# Side-chain substitutions at a nanobody–acetyltransferase interface

The starting design was a 123-residue nanobody (VHH) modelled against the [ribosomal protein bS18]-alanine N-acetyltransferase of Halomonadaceae.

Target sequence: MTEAQRLALQALNGRYLAELAALERLGQRYPWSEGQLAKALDDADTNVWGALAGEGYVLGFAVLCRLPFDAELQAITVAPAARRQGIAGALLVRLEQQARAWGSERLLLEVRESNTAAIALYRGHGFVEDGRRRGYYPALAGQREDALLMSRPLI

Starting nanobody: EVQLLESGGGLVQPGGSLRLSCAASGFTSDDDMESWVRQAPGKGPEWVSGIELDDGNTYYADSVKGRFTISRDNSKNTLYLQMNSLRAEDTAVYYCARGRSTDGVYYRRIKYRGQGTLVTVSS

In silico complex, binder last:
Amino acid sequence: MTEAQRLALQALNGRYLAELAALERLGQRYPWSEGQLAKALDDADTNVWGALAGEGYVLGFAVLCRLPFDAELQAITVAPAARRQGIAGALLVRLEQQARAWGSERLLLEVRESNTAAIALYRGHGFVEDGRRRGYYPALAGQREDALLMSRPLI
Amino acid sequence: EVQLLESGGGLVQPGGSLRLSCAASGFTSDDDMESWVRQAPGKGPEWVSGIELDDGNTYYADSVKGRFTISRDNSKNTLYLQMNSLRAEDTAVYYCARGRSTDGVYYRRIKYRGQGTLVTVSS
């Protein structure tokens, strides 16, 4: 309880780049590059939100981009050792709050069709499937995998 | 650096016509659609029409089919919307928009929009 009560959700800046890159490589089968993370940390329309332990280590992070009408969750990564502790859900709630503060109409995301755990999480947060991009994601052995397009109305 | 500039809005009577223009500059090649999106006072944005930058294929919302025509002059990087048989419910700020198309969701990945041009349809 005490450590969970000290979890801090905060916007991160470029000083976290190396830690986020390491976490992304650890936590994702298809990680963003360090360059992609650096661009997100520097972009005026993009917020990187971190879930930090009491000692200040990043346990998970998410990338939220402001679009002209909507907001887009572009990445969400939780350390494997910290999974199943509600961190992804807490980040998602924080992103929803930020998107509402921006006045966004919807929160959008794209997810691999095989990622059933993430899809279940998003459905539990009111996301619905509203499209599909065929063969959007690279997969093993040169194969491709569809992306499910999901959204949640915020207004 | 990137810019979308709409023009051509104004006051018009029901049944009238108006042509909107949008000059685009500074965009990269990984965008594949330009669109018109409108927003009536007190309402959310409504996608109106789109054109694919590679193929020139055009798409329309049911509410405007047969009345509106989207087109693009690639040599001038200019998008147009010819609006005929205008109705009071067409009153809105019209935005030029650019981004990626998505099957079944024509404006889901709008990355850029202009400041908009007001169209008022009133007797």
């Amino acid at each position: 309880m005490t450590e969970a009560q000290r979890l801090a959700l905060q916007a991160l800046n470029g000083r976290y780049l190396a830690e986020l890159a390491a976490l992304e490589r650890l936590g994702q089968r298809y990680p963003w590059s360090e360059g992609q993370l650096a661009k997100a940390l520097d972009d005026a329309d993009t917020n990187v939100w971190g879930a930090l332990a009491g000692e200040g280590y990043v346990l998970g992070f998410a990338v939220l981009c402001r679009l002209p009408f909507d907001a887009e969750l572009q990445a969400i990564t939780v350390a494997p050792a910290a999974r199943r502790q509600g961190i992804a859900g807490a980040l998602l709630v924080r992103l929803e709050q930020q998107a509402r503060a921006w006045g966004s109409e919807r929160l959008l995301l794209e997810v691999r069709e095989s990622n059933t755990a993430a899809i279940a999480l998003y459905r539990g947060h009111g996301f619905v499937e509203d499209g599909r991009r065929r063969g959007y994601y690279p997969a093993l052995a040169g194969q491709r995998e569809d992306a499910l397009l999901m959204s949640r109305p915020l207004i | 650096e990137v810019q979308l500039l709409e023009s051509g809005g104004g006051l018009v009577q029901p049944g009238g016509s108006l042509r909107l223009s949008c000059a685009a500059s500074g965009f990269t090649s990984d965008d594949d659609m330009e669109s018109w999106v409108r927003q009536a006072p007190g309402k959310g944005p409504e996608w109106v029409s789109g054109i694919e930058l590679d193929d020139g294929n055009t798409y329309y919302a049911d509410s405007v089919k047969g009345r509106f025509t989207i087109s693009r002059d690639n040599s001038k990087n200019t998008l147009y919307l010819q609006m005929n048989s205008l109705r009071a419910e067409d009153t809105a700020v019209y935005y030029c928009a650019r981004g990626r198309s998505t099957d079944g969701v024509y404006y889901r990945r709008i990355k850029y929009r202009g400041q908009g041009t007001l169209v008022t349809v009133s007797s």

Residues are numbered sequentially along each chain, without an antibody numbering scheme. The nanobody's framework residues Val37, Pro45, Tyr95 and Arg113, together with Ile110 of CDR3, gathered around Phe69 in a target loop. Elsewhere in CDR3, Arg109 formed salt bridges with target Glu72 and Glu110, while Arg100, Ser101 and Thr102 lay beside target Arg133.

Each design was compared with the baseline, the best design up to that point. All structures and binding effects were computed and would need experimental confirmation.

## CDR3 along the target's strands

For the R108L/Y112E variant, predicted affinity declined sharply. Binder Arg108 had only grazed target Asp70 and Arg106, as Tyr112 had target Pro68, yet the variant could not be placed reliably. Such marginal contacts did not explain the loss.

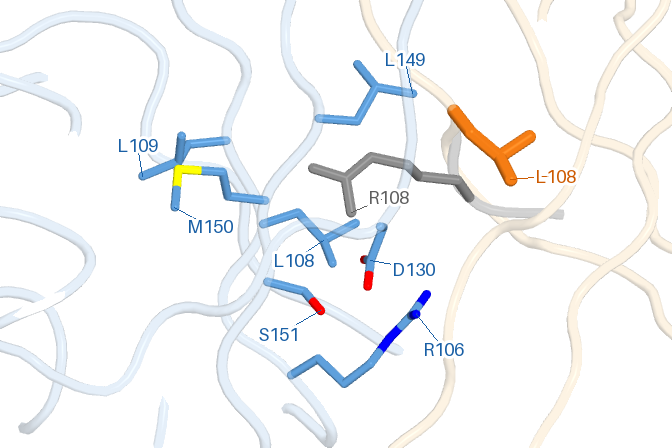
R108L near target Arg106, Leu108 and Asp130, with the old side chain in gray, the new one in orange and target residues in blue. Each close-up shows one of several predicted models, with close polar atoms joined by dashes; only those that persist from model to model count as bonds in the text.

The predicted outcome for T102V, relative to the baseline, was neutral. Valine, which replaces threonine's hydroxyl with a methyl group, still rested against target Leu149 but no longer against Arg133. That contact appeared to matter little, and the baseline kept threonine.

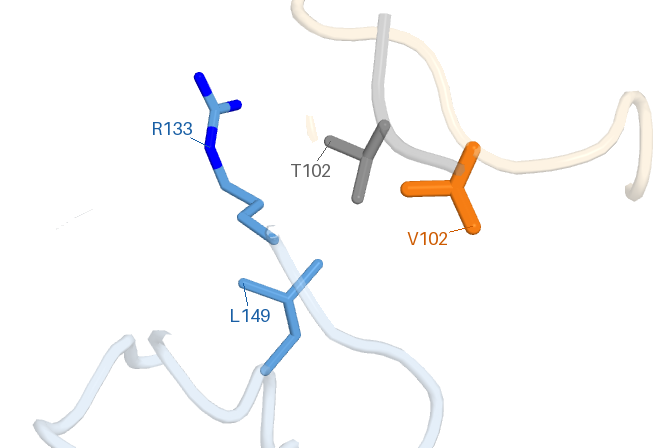
T102V beside target Arg133 and Leu149.

R108I was predicted to weaken binding severely. Arginine's light contact with target Asp70 and Arg106 gave way to a complex with no dependable arrangement. A hydrophobic replacement at 108 was thus enough to unsettle the starting design, for reasons the contacts did not reveal.

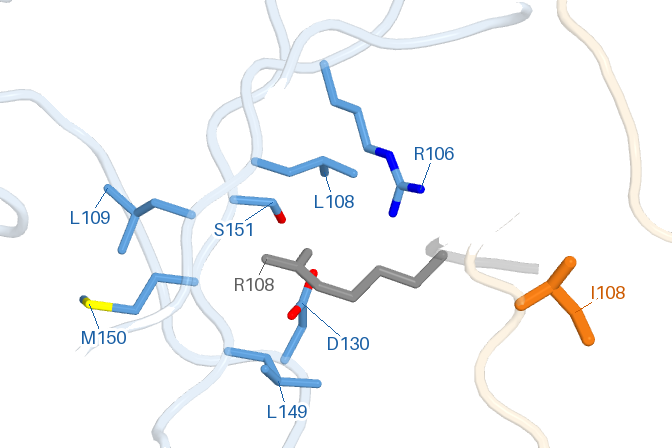
R108I, laid onto the earlier design's pose, near target Arg106, Leu108 and Asp130.

With T102S/R108F, predicted affinity was compromised. Serine lacks the methyl group that may have helped Thr102 fit against target Arg133 and Leu149, and phenylalanine removed the charge at 108. No reliable binding geometry emerged, and the two effects could not be separated.

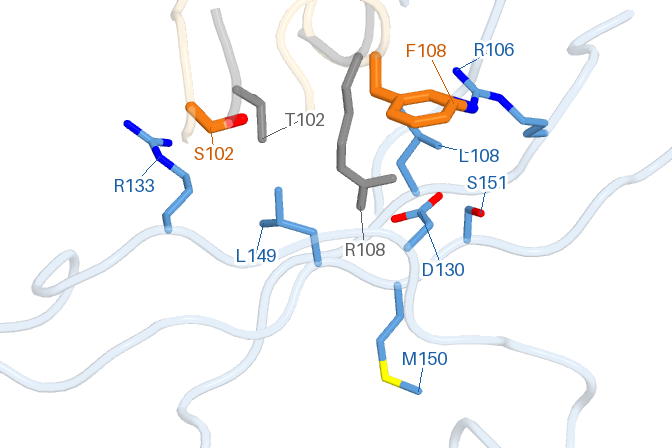
T102S/R108F with target Arg106, Asp130, Arg133 and Leu149.

In the R100F/Y107N variant, the modelled interaction was strengthened, and this design became the baseline. Arg100 had held a positive charge near target Arg133, whereas Phe100 lay against Arg133 and Leu149, plausibly exchanging repulsion for nonpolar contact. Tyr107 had only brushed target Arg106; Asn107 hydrogen-bonded to it and to the backbone of target Asp130, against which it also packed.

Neighbouring binder residues shifted too. Arg109 now paired with target Asp130 and hydrogen-bonded to the Met150 backbone, Lys111 gained a salt bridge to target Glu110, and Tyr95 left target Phe69. Neither substitution could be credited alone from this comparison.

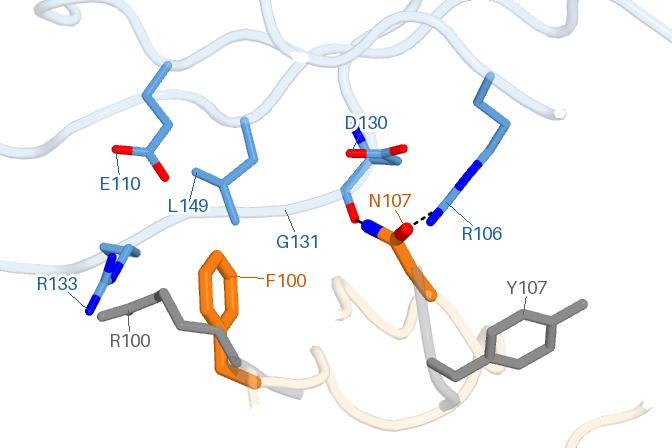
R100F/Y107N, with the old binder laid onto the new pose, among target Arg106, Asp130, Arg133 and Leu149.

## CDR3 between the strands and the Phe69 loop

Following R109S/Y112F, the target was expected to be bound far less well than by the baseline. Although close to the like-charged target Arg106, Arg109 had lain against Leu108 and Leu149 while engaging Asp130 and the Met150 backbone. Serine made only glancing contacts, and Phe112 made no lasting ones. Binder Arg108 took over contacts with target Leu108 and Asp130, apparently without compensating, and Lys111 lost its salt bridge to target Glu110.

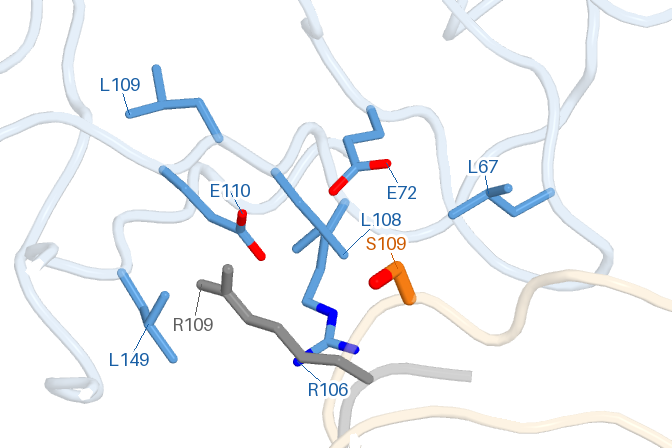
R109S among target Leu67, Glu72, Leu108 and Leu149.

For the I110R variant, computed affinity fell steeply. Ile110 had nestled against target Pro68 and Phe69, and with arginine the nanobody had no well-defined position. These nonpolar rings probably offered a charged group nothing in return for the water it would shed.

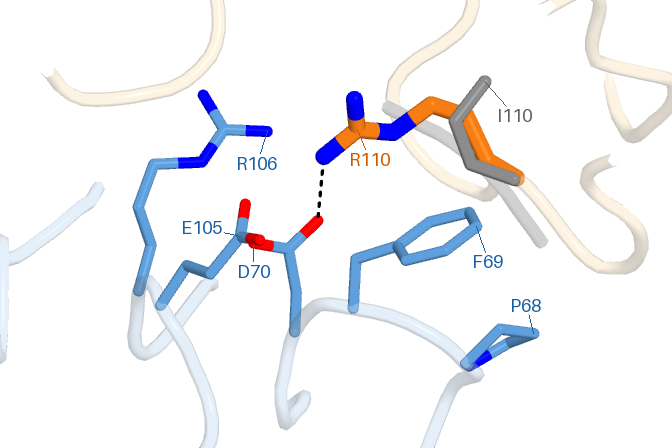
I110R beside target Pro68 and Phe69.

Against the baseline, V105S brought neither a predicted gain nor a loss, and it was not retained. Neither side chain was in sustained contact with the target, consistent with a position where polarity mattered little.

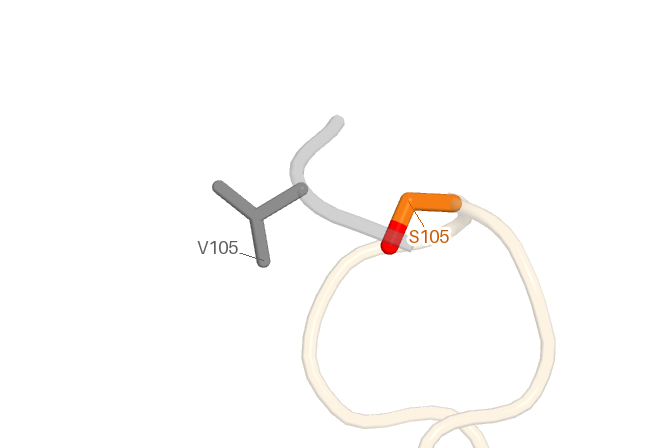
V105S, with the old binder laid onto the new pose and no target residue near enough to draw.

R109A greatly weakened predicted binding, leaving no credible model of the complex. Alanine has neither the long stem that met target Leu108 and Leu149 nor the guanidinium group suited to Asp130 and the Met150 backbone. This single substitution suggested that Arg109 was an anchor.

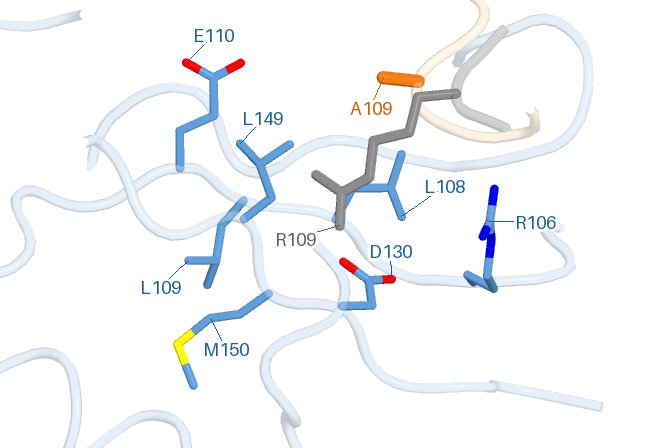
R109A facing target Leu108, Asp130, Leu149 and Met150.

When R108I was made in the baseline carrying Phe100 and Asn107, predicted affinity improved, and the substitution was carried forward. Arginine and isoleucine made the same hydrogen bond from their backbone to target Arg106, so the contacts did not explain the gain. The same change had been very damaging in the starting design, which suggested that its effect depended on the rearranged CDR3.

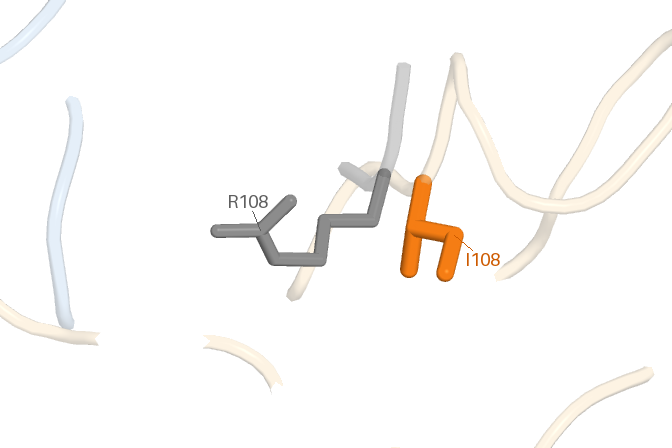
R108I, with no target residue near enough to draw.

In the F100R/K111F variant, the predicted interaction was much weaker, and the binding geometry became uncertain. The substitutions removed both the ring that lay against target Arg133 and Leu149 and the lysine that, in this baseline, paired with target Glu72. Either loss could have contributed.

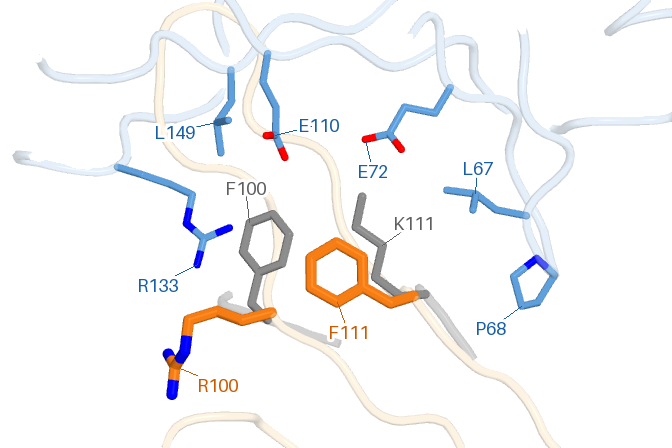
F100R/K111F, laid onto the earlier design's pose, with target Glu72, Glu110, Arg133 and Leu149.

## CDR1 and the surface around target Asp130 and Arg133

Following D30E/N107L, the target was predicted to be bound less well than by the baseline. Asp30 of CDR1 had made a backbone hydrogen bond to target Arg133, whereas Glu30 merely skimmed Arg133 and Tyr136. Leu107 still touched target Asp130 but, lacking a side-chain amide, lost the hydrogen bond to its backbone. Binder Arg109 also came close to the positive charge of target Arg106. Poorer polar pairing was a plausible cause, although neither substitution was tested alone.

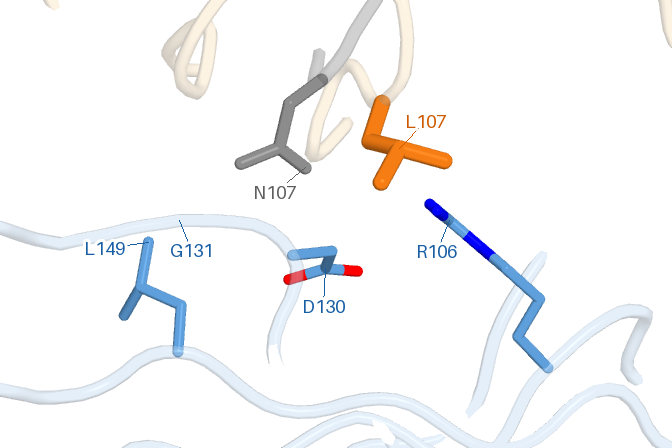
N107L beside target Arg106, Asp130 and Gly131.

F100R alone was computed to weaken binding markedly, and no trustworthy placement was found. Restoring arginine presumably sacrificed the aromatic packing against target Arg133 and Leu149 and brought like charges together again. The result supported a contribution from Phe100 itself in this baseline.

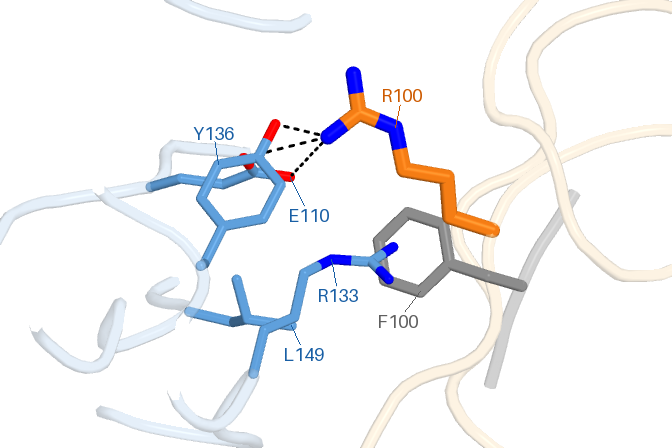
F100R near target Arg133, Tyr136 and Leu149.

With D31L/D32P, predicted affinity was greatly improved, and the design became the baseline. Neither CDR1 position held a persistent contact with the target before or after, and the only new contact was between binder Lys111 and target Leu67. This hardly accounted for so large a gain. Proline may have restricted the loop, or removing the negative charges may have helped indirectly, but both explanations remained conjecture.

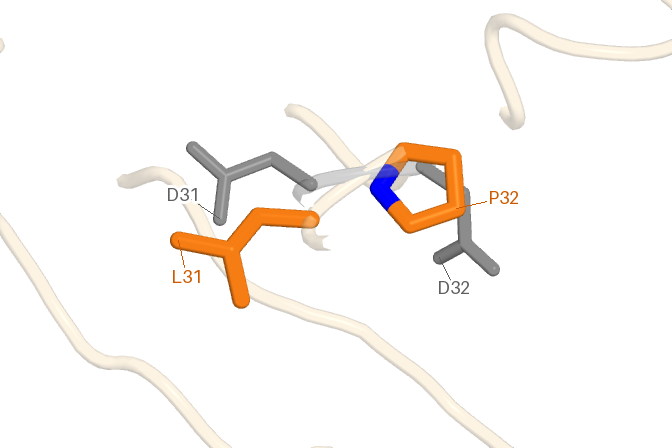
D31L/D32P, with no target residue near enough to draw.

## The target's Glu72–Glu110 patch and Arg133

In the K111Y variant, the computed interaction was strengthened, and tyrosine was adopted into the baseline. Lys111 had touched target Leu67 and formed salt bridges with Glu72 and Glu110. Tyr111 hydrogen-bonded to both glutamates and packed against Leu67 and Glu72. A broad ring tipped with a hydroxyl seemed to suit this partly nonpolar, partly acidic patch better than a flexible charged chain.

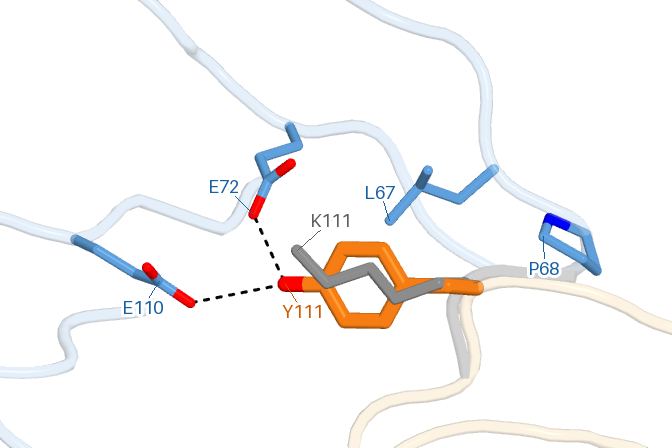
K111Y among target Leu67, Pro68, Glu72 and Glu110.

Following D30W, the target was expected to be bound about as well as by the baseline, which kept aspartate. Tryptophan preserved the backbone hydrogen bond to target Arg133 and added packing against that residue, but the extra contact brought no evident benefit.

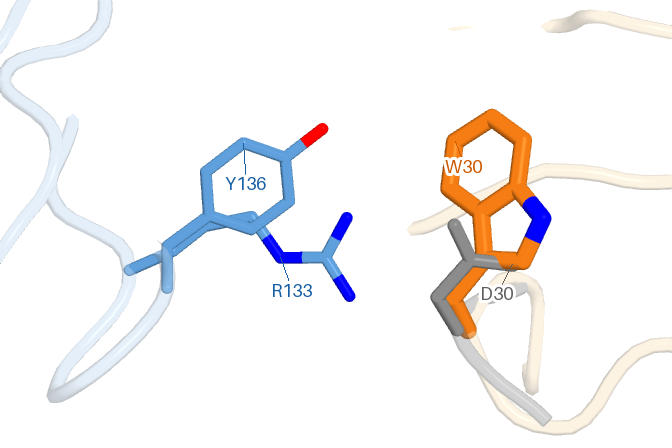
D30W beside target Arg133 and Tyr136.

For the Y111N variant, predicted affinity declined. Asparagine only grazed target Leu67 and Pro68, and the hydrogen bonds to Glu72 and Glu110 disappeared. Although polar, it was probably too short to reach the glutamates and too small to replace the ring's packing.

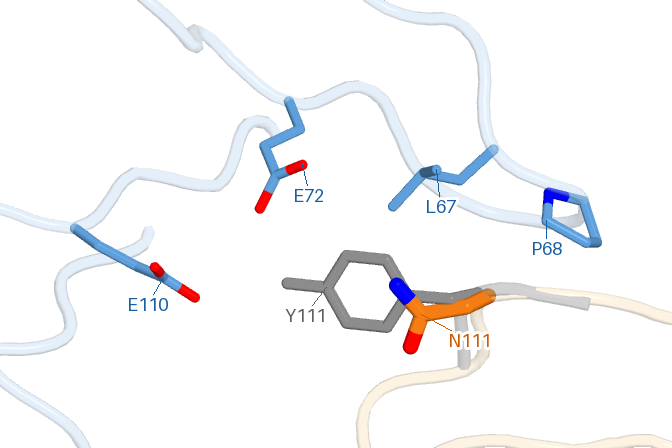
Y111N with target Leu67, Pro68, Glu72 and Glu110.

The predicted outcome for R109A, now made in the Tyr111 baseline, was a large loss. Arg109 had packed against target Leu108 and Leu149, paired with Asp130 and hydrogen-bonded to the backbones of Leu109 and Met150. Without it the nanobody again could not be positioned reliably, so the gains elsewhere had apparently not made it dispensable.

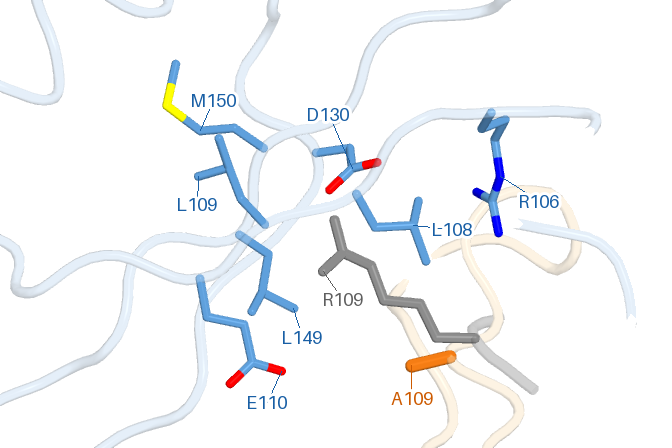
R109A, laid onto the earlier design's pose, with target Leu108, Leu109, Asp130, Leu149 and Met150.

## The interface as a whole

The best design carried D31L/D32P/R100F/Y107N/R108I/K111Y. It was predicted to bind far better than the starting nanobody, and its interface was modelled with confidence.

Final nanobody: EVQLLESGGGLVQPGGSLRLSCAASGFTSDLPMESWVRQAPGKGPEWVSGIELDDGNTYYADSVKGRFTISRDNSKNTLYLQMNSLRAEDTAVYYCARGFSTDGVYNIRIYYRGQGTLVTVSS

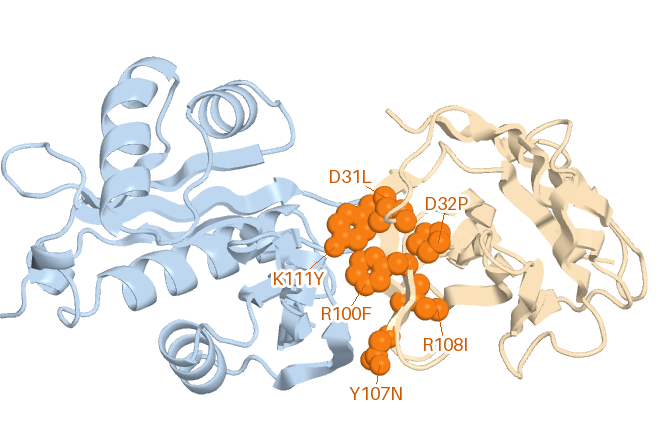
The final complex, with the target in pale blue, the nanobody in pale orange and side chains that differ from the start as orange spheres.

The predictions favored a binder whose CDR3 combined packing with well-placed polar groups. This meant arginine at 109, spanning target Leu108 and Leu149 to engage Asp130 and the strand backbones, and phenylalanine at 100 against target Arg133 and Leu149. Tyrosine at 111 suited target Leu67, Glu72 and Glu110. Nonpolar Ile110 met target Phe69, as did framework Val37, Pro45, Tyr95 and Arg113 in the final model. A hydrogen-bonding asparagine at 107 and the Leu31–Pro32 pair were also favored, though only on the evidence of combined substitutions, and isoleucine at 108 helped only once Phe100 and Asn107 were present.

The predictions argued against arginine at binder positions 100 or 110 and against short side chains at 109 or 111. The single substitutions tried at 30, 102 and 105 made little difference to expected binding.